# Nanobody edits against a sigma factor 70 region 4 protein

The target was an RNA polymerase sigma factor 70 region 4 type 2 domain-containing protein from a Bacillota bacterium.

Target sequence: MKVLKHIKKYVEGELFNYPIYKEALLQIKENTFLQQSANNLVPATKDKVPHPFLDRSTIRMEASISAIEDVLSILPEKYRRLIELRYFRSYKVGQVVDELDICVRNFFNYRDEAISFFAVRFGLI

Starting nanobody, numbered sequentially along the chain: QVQLQESGGGLVQAGGSLRLSCTASGRAVIDFSIGWFRQAPGKDREFVAAIMPRNDSTDNAGSVKGRFTISRDNAKNTVYLQMNSLKPEDTAVYYCAANRYGMSPRSQDYDYWGQGTQVTVSS

All structures and binding changes described here are computational predictions, not observations.

## CDR3 and the charges opposite it

The D109S edit was made to the binder's CDR3, and the predicted outcome was a decline in binding. The aspartate had sat near the like charge of target E84 and made a backbone hydrogen bond to target R89. Serine might have relieved the repulsion, but the mutant could not be placed reliably on the target, suggesting that an acid near R89 mattered more. The starting design remained the template, the best design so far.

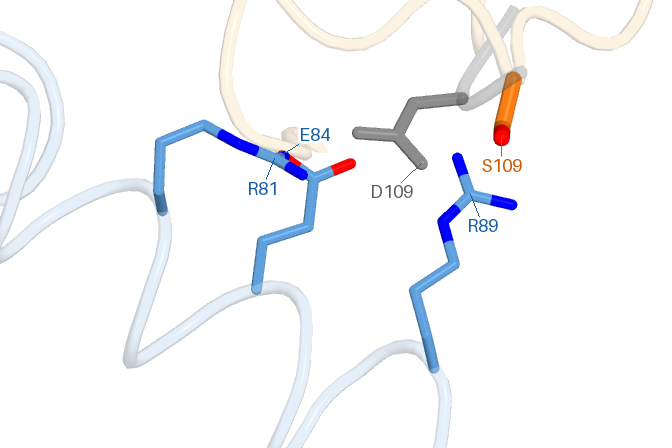
D109S laid onto the earlier design's pose near target R81, E84 and R89, with the old side chain gray, the new one orange and target residues blue. In every panel, a dashed line is a polar contact in that particular model; some don't hold up in repeat predictions, and the text doesn't count them.

With R100V, also in CDR3, predicted binding fell below the template's. The arginine had formed a salt bridge with target E23, although it lay close to the positive target R89. The short, branched valine could not make that bridge and perhaps offered too little packing in exchange. No dependable pose emerged, and the edit was dropped.

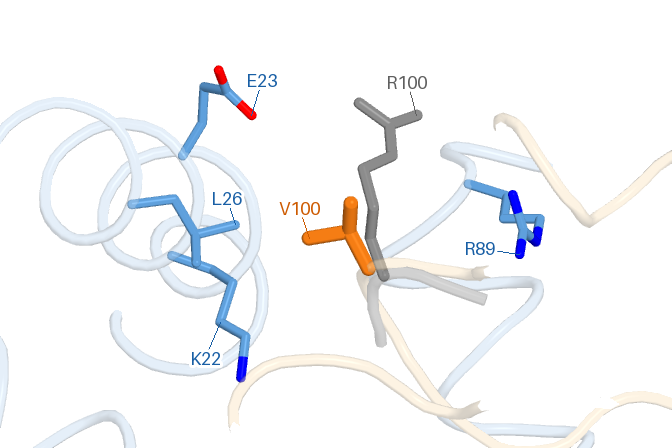
R100V with target K22, E23, L26 and R89.

Compared with the template, the CDR3 mutant P105R was predicted to bind more tightly. Proline had rested against target E77 and R81, whereas arginine packed against E77 and formed a salt bridge with it, the likely source of the gain. Target E84 also exchanged a hydrogen bond with binder N99 for one with the backbone of binder M103. This mutant became the template.

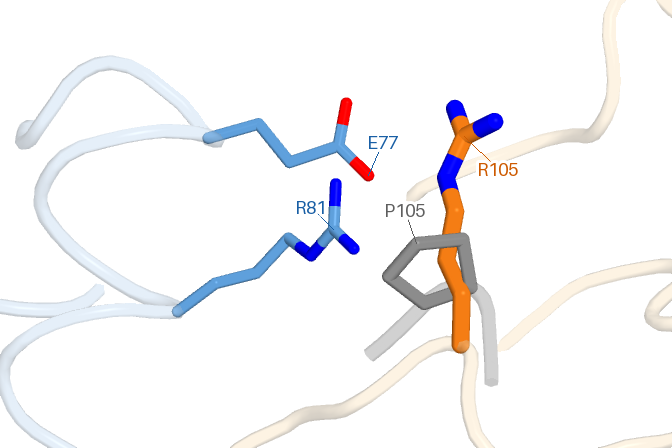
P105R with target E77 and R81.

## CDR2 and its neighbouring loops

Modelling R54E in CDR2 suggested far poorer binding. The arginine had packed against target S66, hydrogen-bonded to its backbone and formed salt bridges with target E69 and D70. Glutamate would have brought a negative charge to this acidic patch, which plausibly explained why the model found no convincing complex. The template was unchanged.

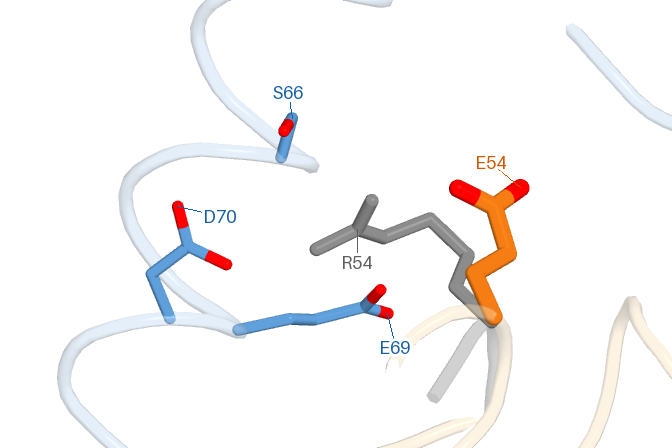
R54E with target S66, E69 and D70.

Once S57R in CDR2 and R100L in CDR3 were made together, the predicted interaction was strengthened. Binder S57 had only packed against target S73. Arginine hydrogen-bonded to the backbone of target L72, S73 and L75, where a helix gives way to a loop and free carbonyls can accept such bonds. It also packed against target R80 despite their shared charge.

Binder L100 gave up the salt bridge with target E23, but packed against target K22, E23 and L26 and made a backbone hydrogen bond to K22. Position 100 therefore did not strictly need a charge, and leucine's longer reach may have supplied packing that valine could not. This mutant could not apportion the gain between the edits, and both entered the template.

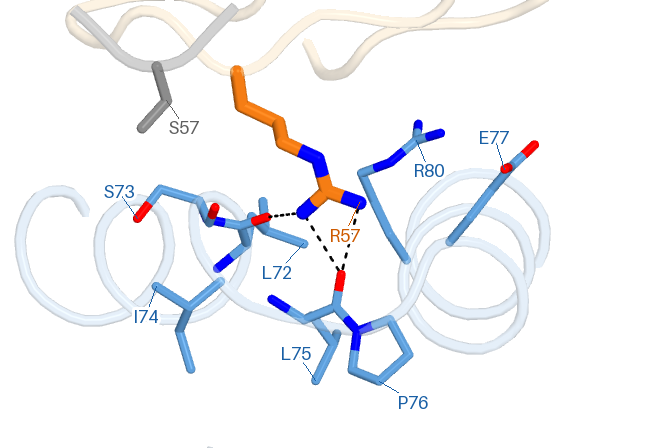
S57R with target L72, S73, L75 and R80 and their neighbours.

For the CDR2 mutant P53A, binding was expected to be weaker than the template's. Proline had only grazed target Y18, K22 and E69, and alanine grazed K22 alone. Hydrogen bonds were lost elsewhere, from binder R57 to target S73 and from binder G102 to target R89, so the rigid proline may have served mainly to shape the loop. It was retained.

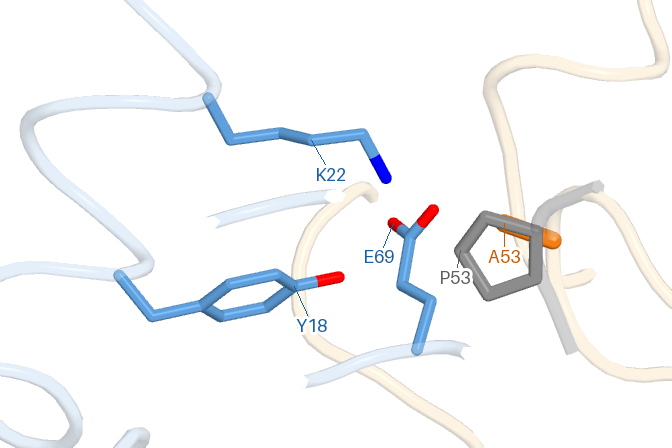
P53A with target Y18, K22 and E69.

The I34M edit was made in CDR1, and the predicted outcome was an improvement in binding. Neither isoleucine nor methionine touched the target consistently, so the contacts did not explain the result. The edit was carried forward.

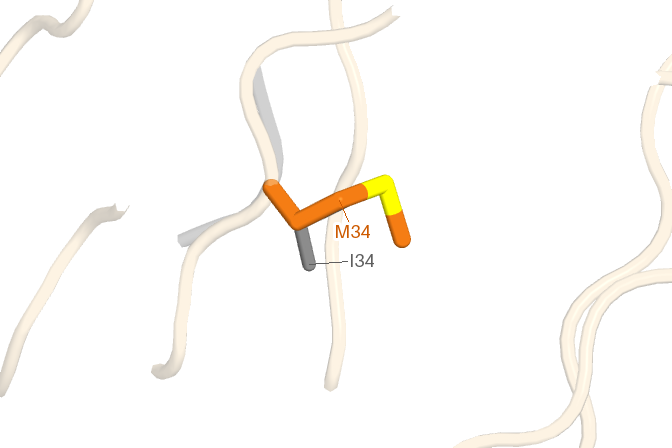
I34M, with no target residue close enough to be drawn.

With M52R in CDR2 and M103F in CDR3, predicted binding dropped far below the template's. Binder M52 had packed against target E69 and L72, while binder M103 had packed against target R80 and made backbone hydrogen bonds to target E84 and R89. The mutant had no reliable pose. A charge beside L72 or a rigid ring beside R80 might have fitted poorly, but neither edit was tested alone, and both were discarded.

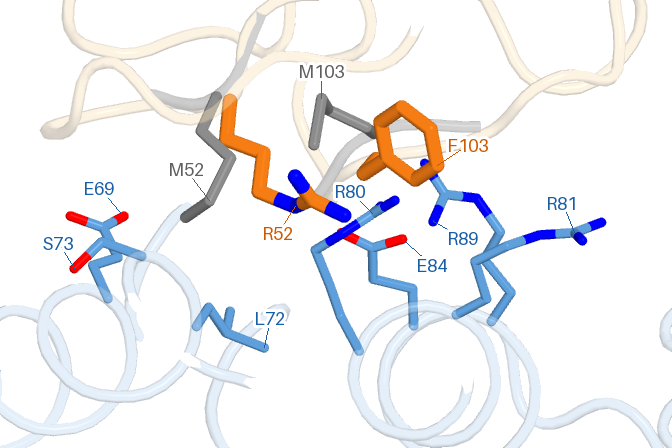
M52R and M103F laid onto the earlier design's pose, with target E69, L72, R80, E84 and R89 among the residues drawn.

Against the template, the CDR2 mutant R54L was predicted to bind much more weakly. Here the arginine had formed a salt bridge with target E69 while lying near the positive target K29. Leucine removed both charge interactions and left the pose unresolved. Since a neutral residue had now fared badly as well as an acidic one, the attraction to E69 itself appeared important. Arginine stayed.

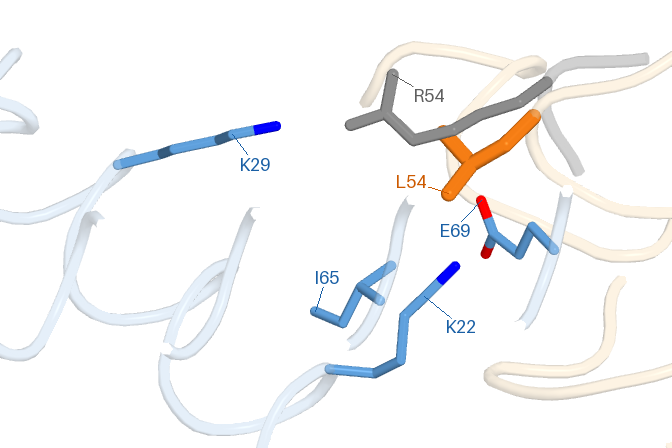
R54L laid onto the earlier design's pose, with target K22, K29, I65 and E69.

## CDR3 beside target R89

Modelling S104Y and D109G together suggested much poorer binding. Binder S104 had scarcely reached target R89, and tyrosine packed against target R80 instead. In this template, binder D109 had packed against R89, formed a salt bridge with it and hydrogen-bonded to target Y91, whereas glycine made no lasting contact. The pose shifted, and binder M52 lost its packing against target E69 and L72. The edits' separate effects were unknown, and neither was kept.

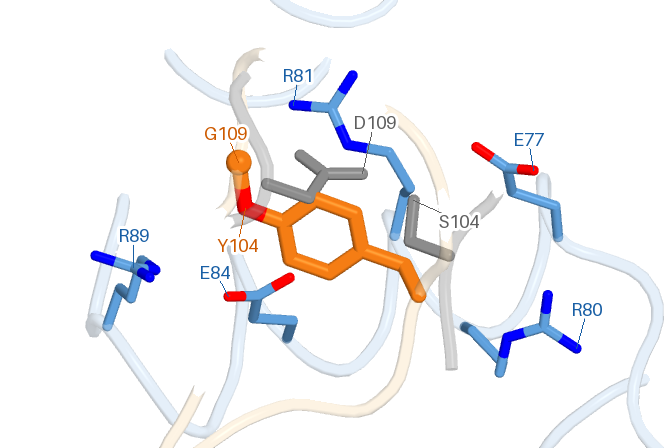
D109G and S104Y with target E77, R80, R81, E84 and R89, the old binder laid onto the new pose.

Once D109L was made, the predicted interaction was severely undermined. Leucine packed against target L85 and R89 and made a backbone hydrogen bond to R89, but lost the salt bridge and the hydrogen bond to target Y91. Hydrophobic contact apparently could not replace the carboxylate, a reading consistent with the serine and glycine mutants. The template kept D109.

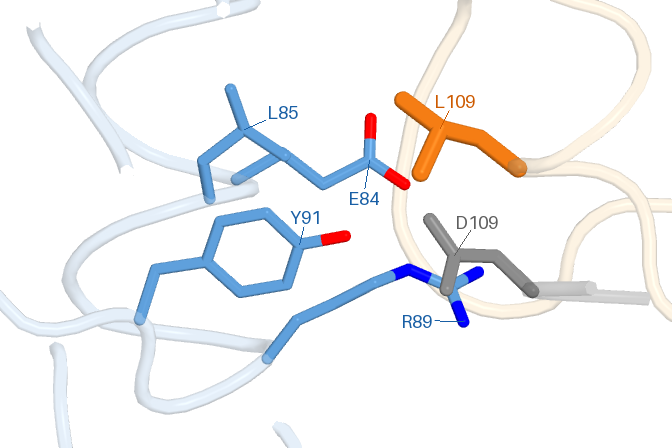
D109L with target E84, L85, R89 and Y91.

## CDR2 along target residues 69 to 75

For the R57W mutant, binding was expected to be far weaker than the template's. Tryptophan still packed against target S73 and R80 and hydrogen-bonded to the S73 backbone, but the bonds to target L72 and L75 disappeared. Its lone ring NH probably could not match arginine's spread of donors. The edit was not adopted.

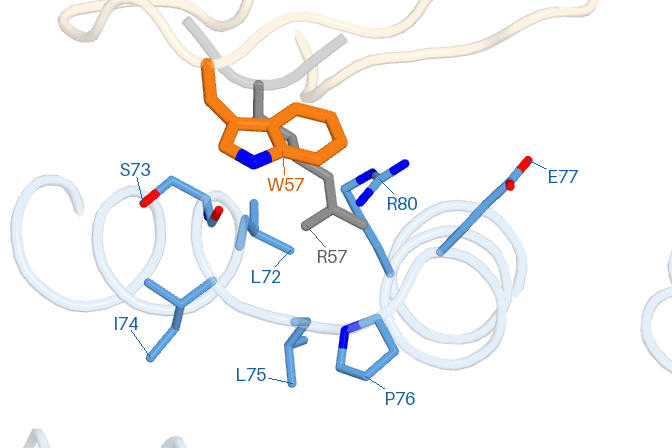
R57W with target L72, S73, L75 and R80 and their neighbours.

The R54E edit was made again, now on the current template, and the predicted outcome was a steep decline in binding. Glutamate might have suited nearby target K29, but it replaced the salt bridge to target E69 with a likely repulsion. Again no credible pose was found, and the template stood.

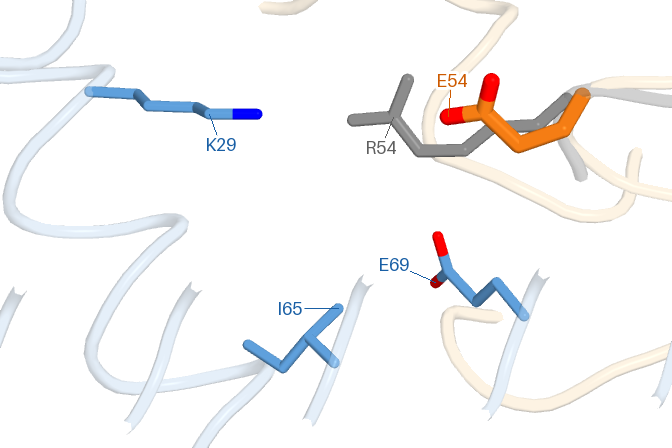
R54E with target K29, I65 and E69.

With R57S, which restored the original residue, predicted binding fell far below the template's. Serine packed against target S73 but made none of arginine's hydrogen bonds to the target backbone. Because L100 was still present, this mutant implied that R57 had contributed substantially to the earlier paired gain. R57 was kept.

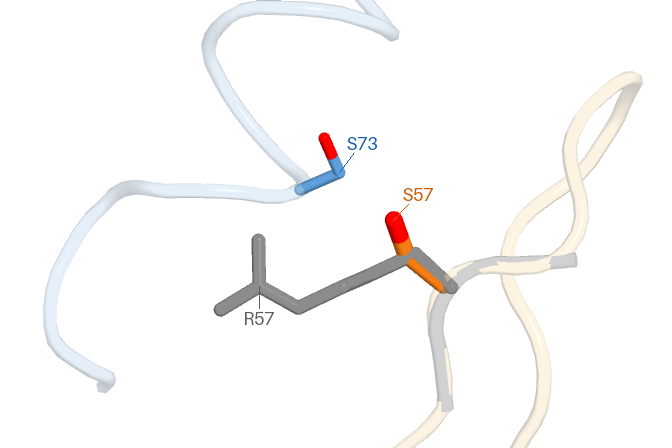
R57S with target S73, the old binder laid onto the new pose.

## CDR1 and the CDR3 contact with target E77

Relative to the template, the CDR1 mutant A28T was predicted to bind more tightly. Neither residue held a steady contact with the target, leaving the gain without an evident cause at the interface. This mutant became the template.

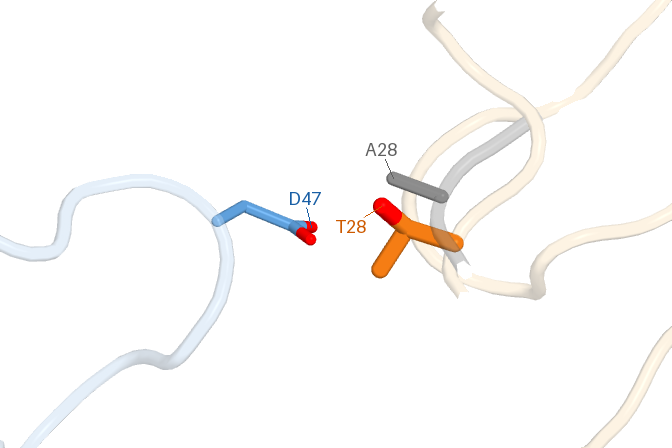
A28T with target D47.

Modelling D31Y in CDR1 suggested far poorer binding. Tyrosine preserved the backbone hydrogen bond to target K22, but merely packed against target K29, with which aspartate had formed a salt bridge. The lysine seemed to prefer a countercharge to an aromatic surface, and the edit was set aside.

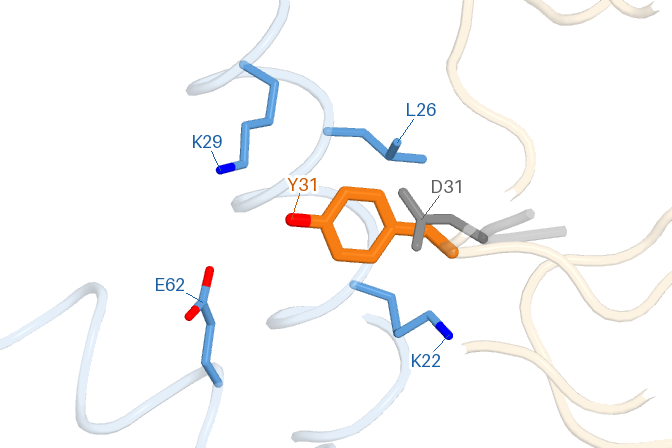
D31Y with target K22, L26, K29 and E62.

Once R105N was made in CDR3, the predicted interaction was greatly weakened. Arginine had formed a salt bridge with target E77 and packed against target R81, despite the positive charges of R81 and neighbouring R80. Asparagine made only a hydrogen bond to E77, and binder R57 lost its bonds to target L72 and L75. Like proline, it presumably lacked the charge and reach that suited this site. The template retained R105.

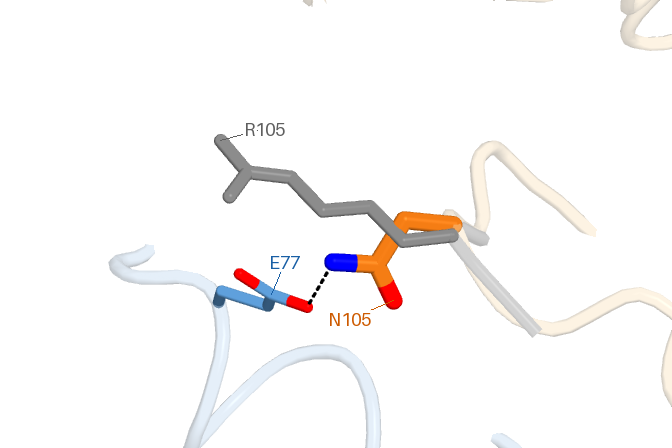
R105N with target E77, the old binder laid onto the new pose.

## The interface as a whole

The best design combined A28T, I34M, S57R, R100L and P105R. It was predicted to bind far better than the starting nanobody, with a confidently modelled interface.

Its sequence: QVQLQESGGGLVQAGGSLRLSCTASGRTVIDFSMGWFRQAPGKDREFVAAIMPRNDRTDNAGSVKGRFTISRDNAKNTVYLQMNSLKPEDTAVYYCAANLYGMSRRSQDYDYWGQGTQVTVSS

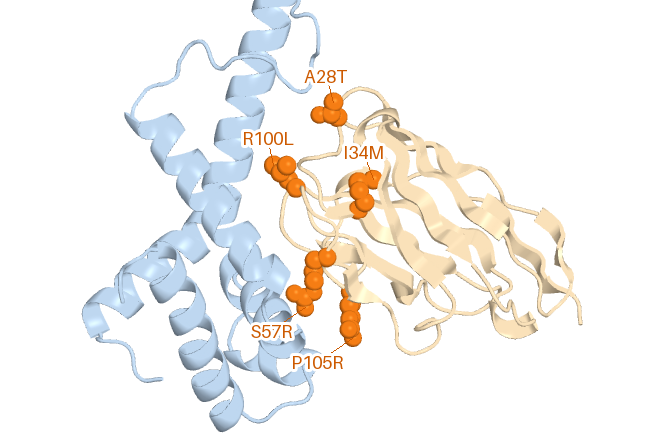
The whole final complex, with the target pale blue, the binder pale orange and side chains that differ from the start as orange spheres.

The predictions favored a binder that answered the target's charges site by site: arginine at 54 for target E69 and D70, arginine at 105 for target E77, aspartate at 31 for target K29, and aspartate at 109 for target R89 and Y91. They also favored arginine at 57, donating hydrogen bonds to the target backbone at L72, S73 and L75. Leucine at 100 was compatible with the surface formed by target K22, E23 and L26, although its own contribution was never isolated. Binder P53, M34 and T28 were preferred despite little or no direct contact, and M52 and M103 were better left in place than replaced together by arginine and phenylalanine.

The predictions argued against reversing the charge at binder position 54, placing valine at 100, or trading the charged residues at 31, 54, 57, 105 and 109 for neutral ones, even where the replacement packed against the target or removed a nearby like charge.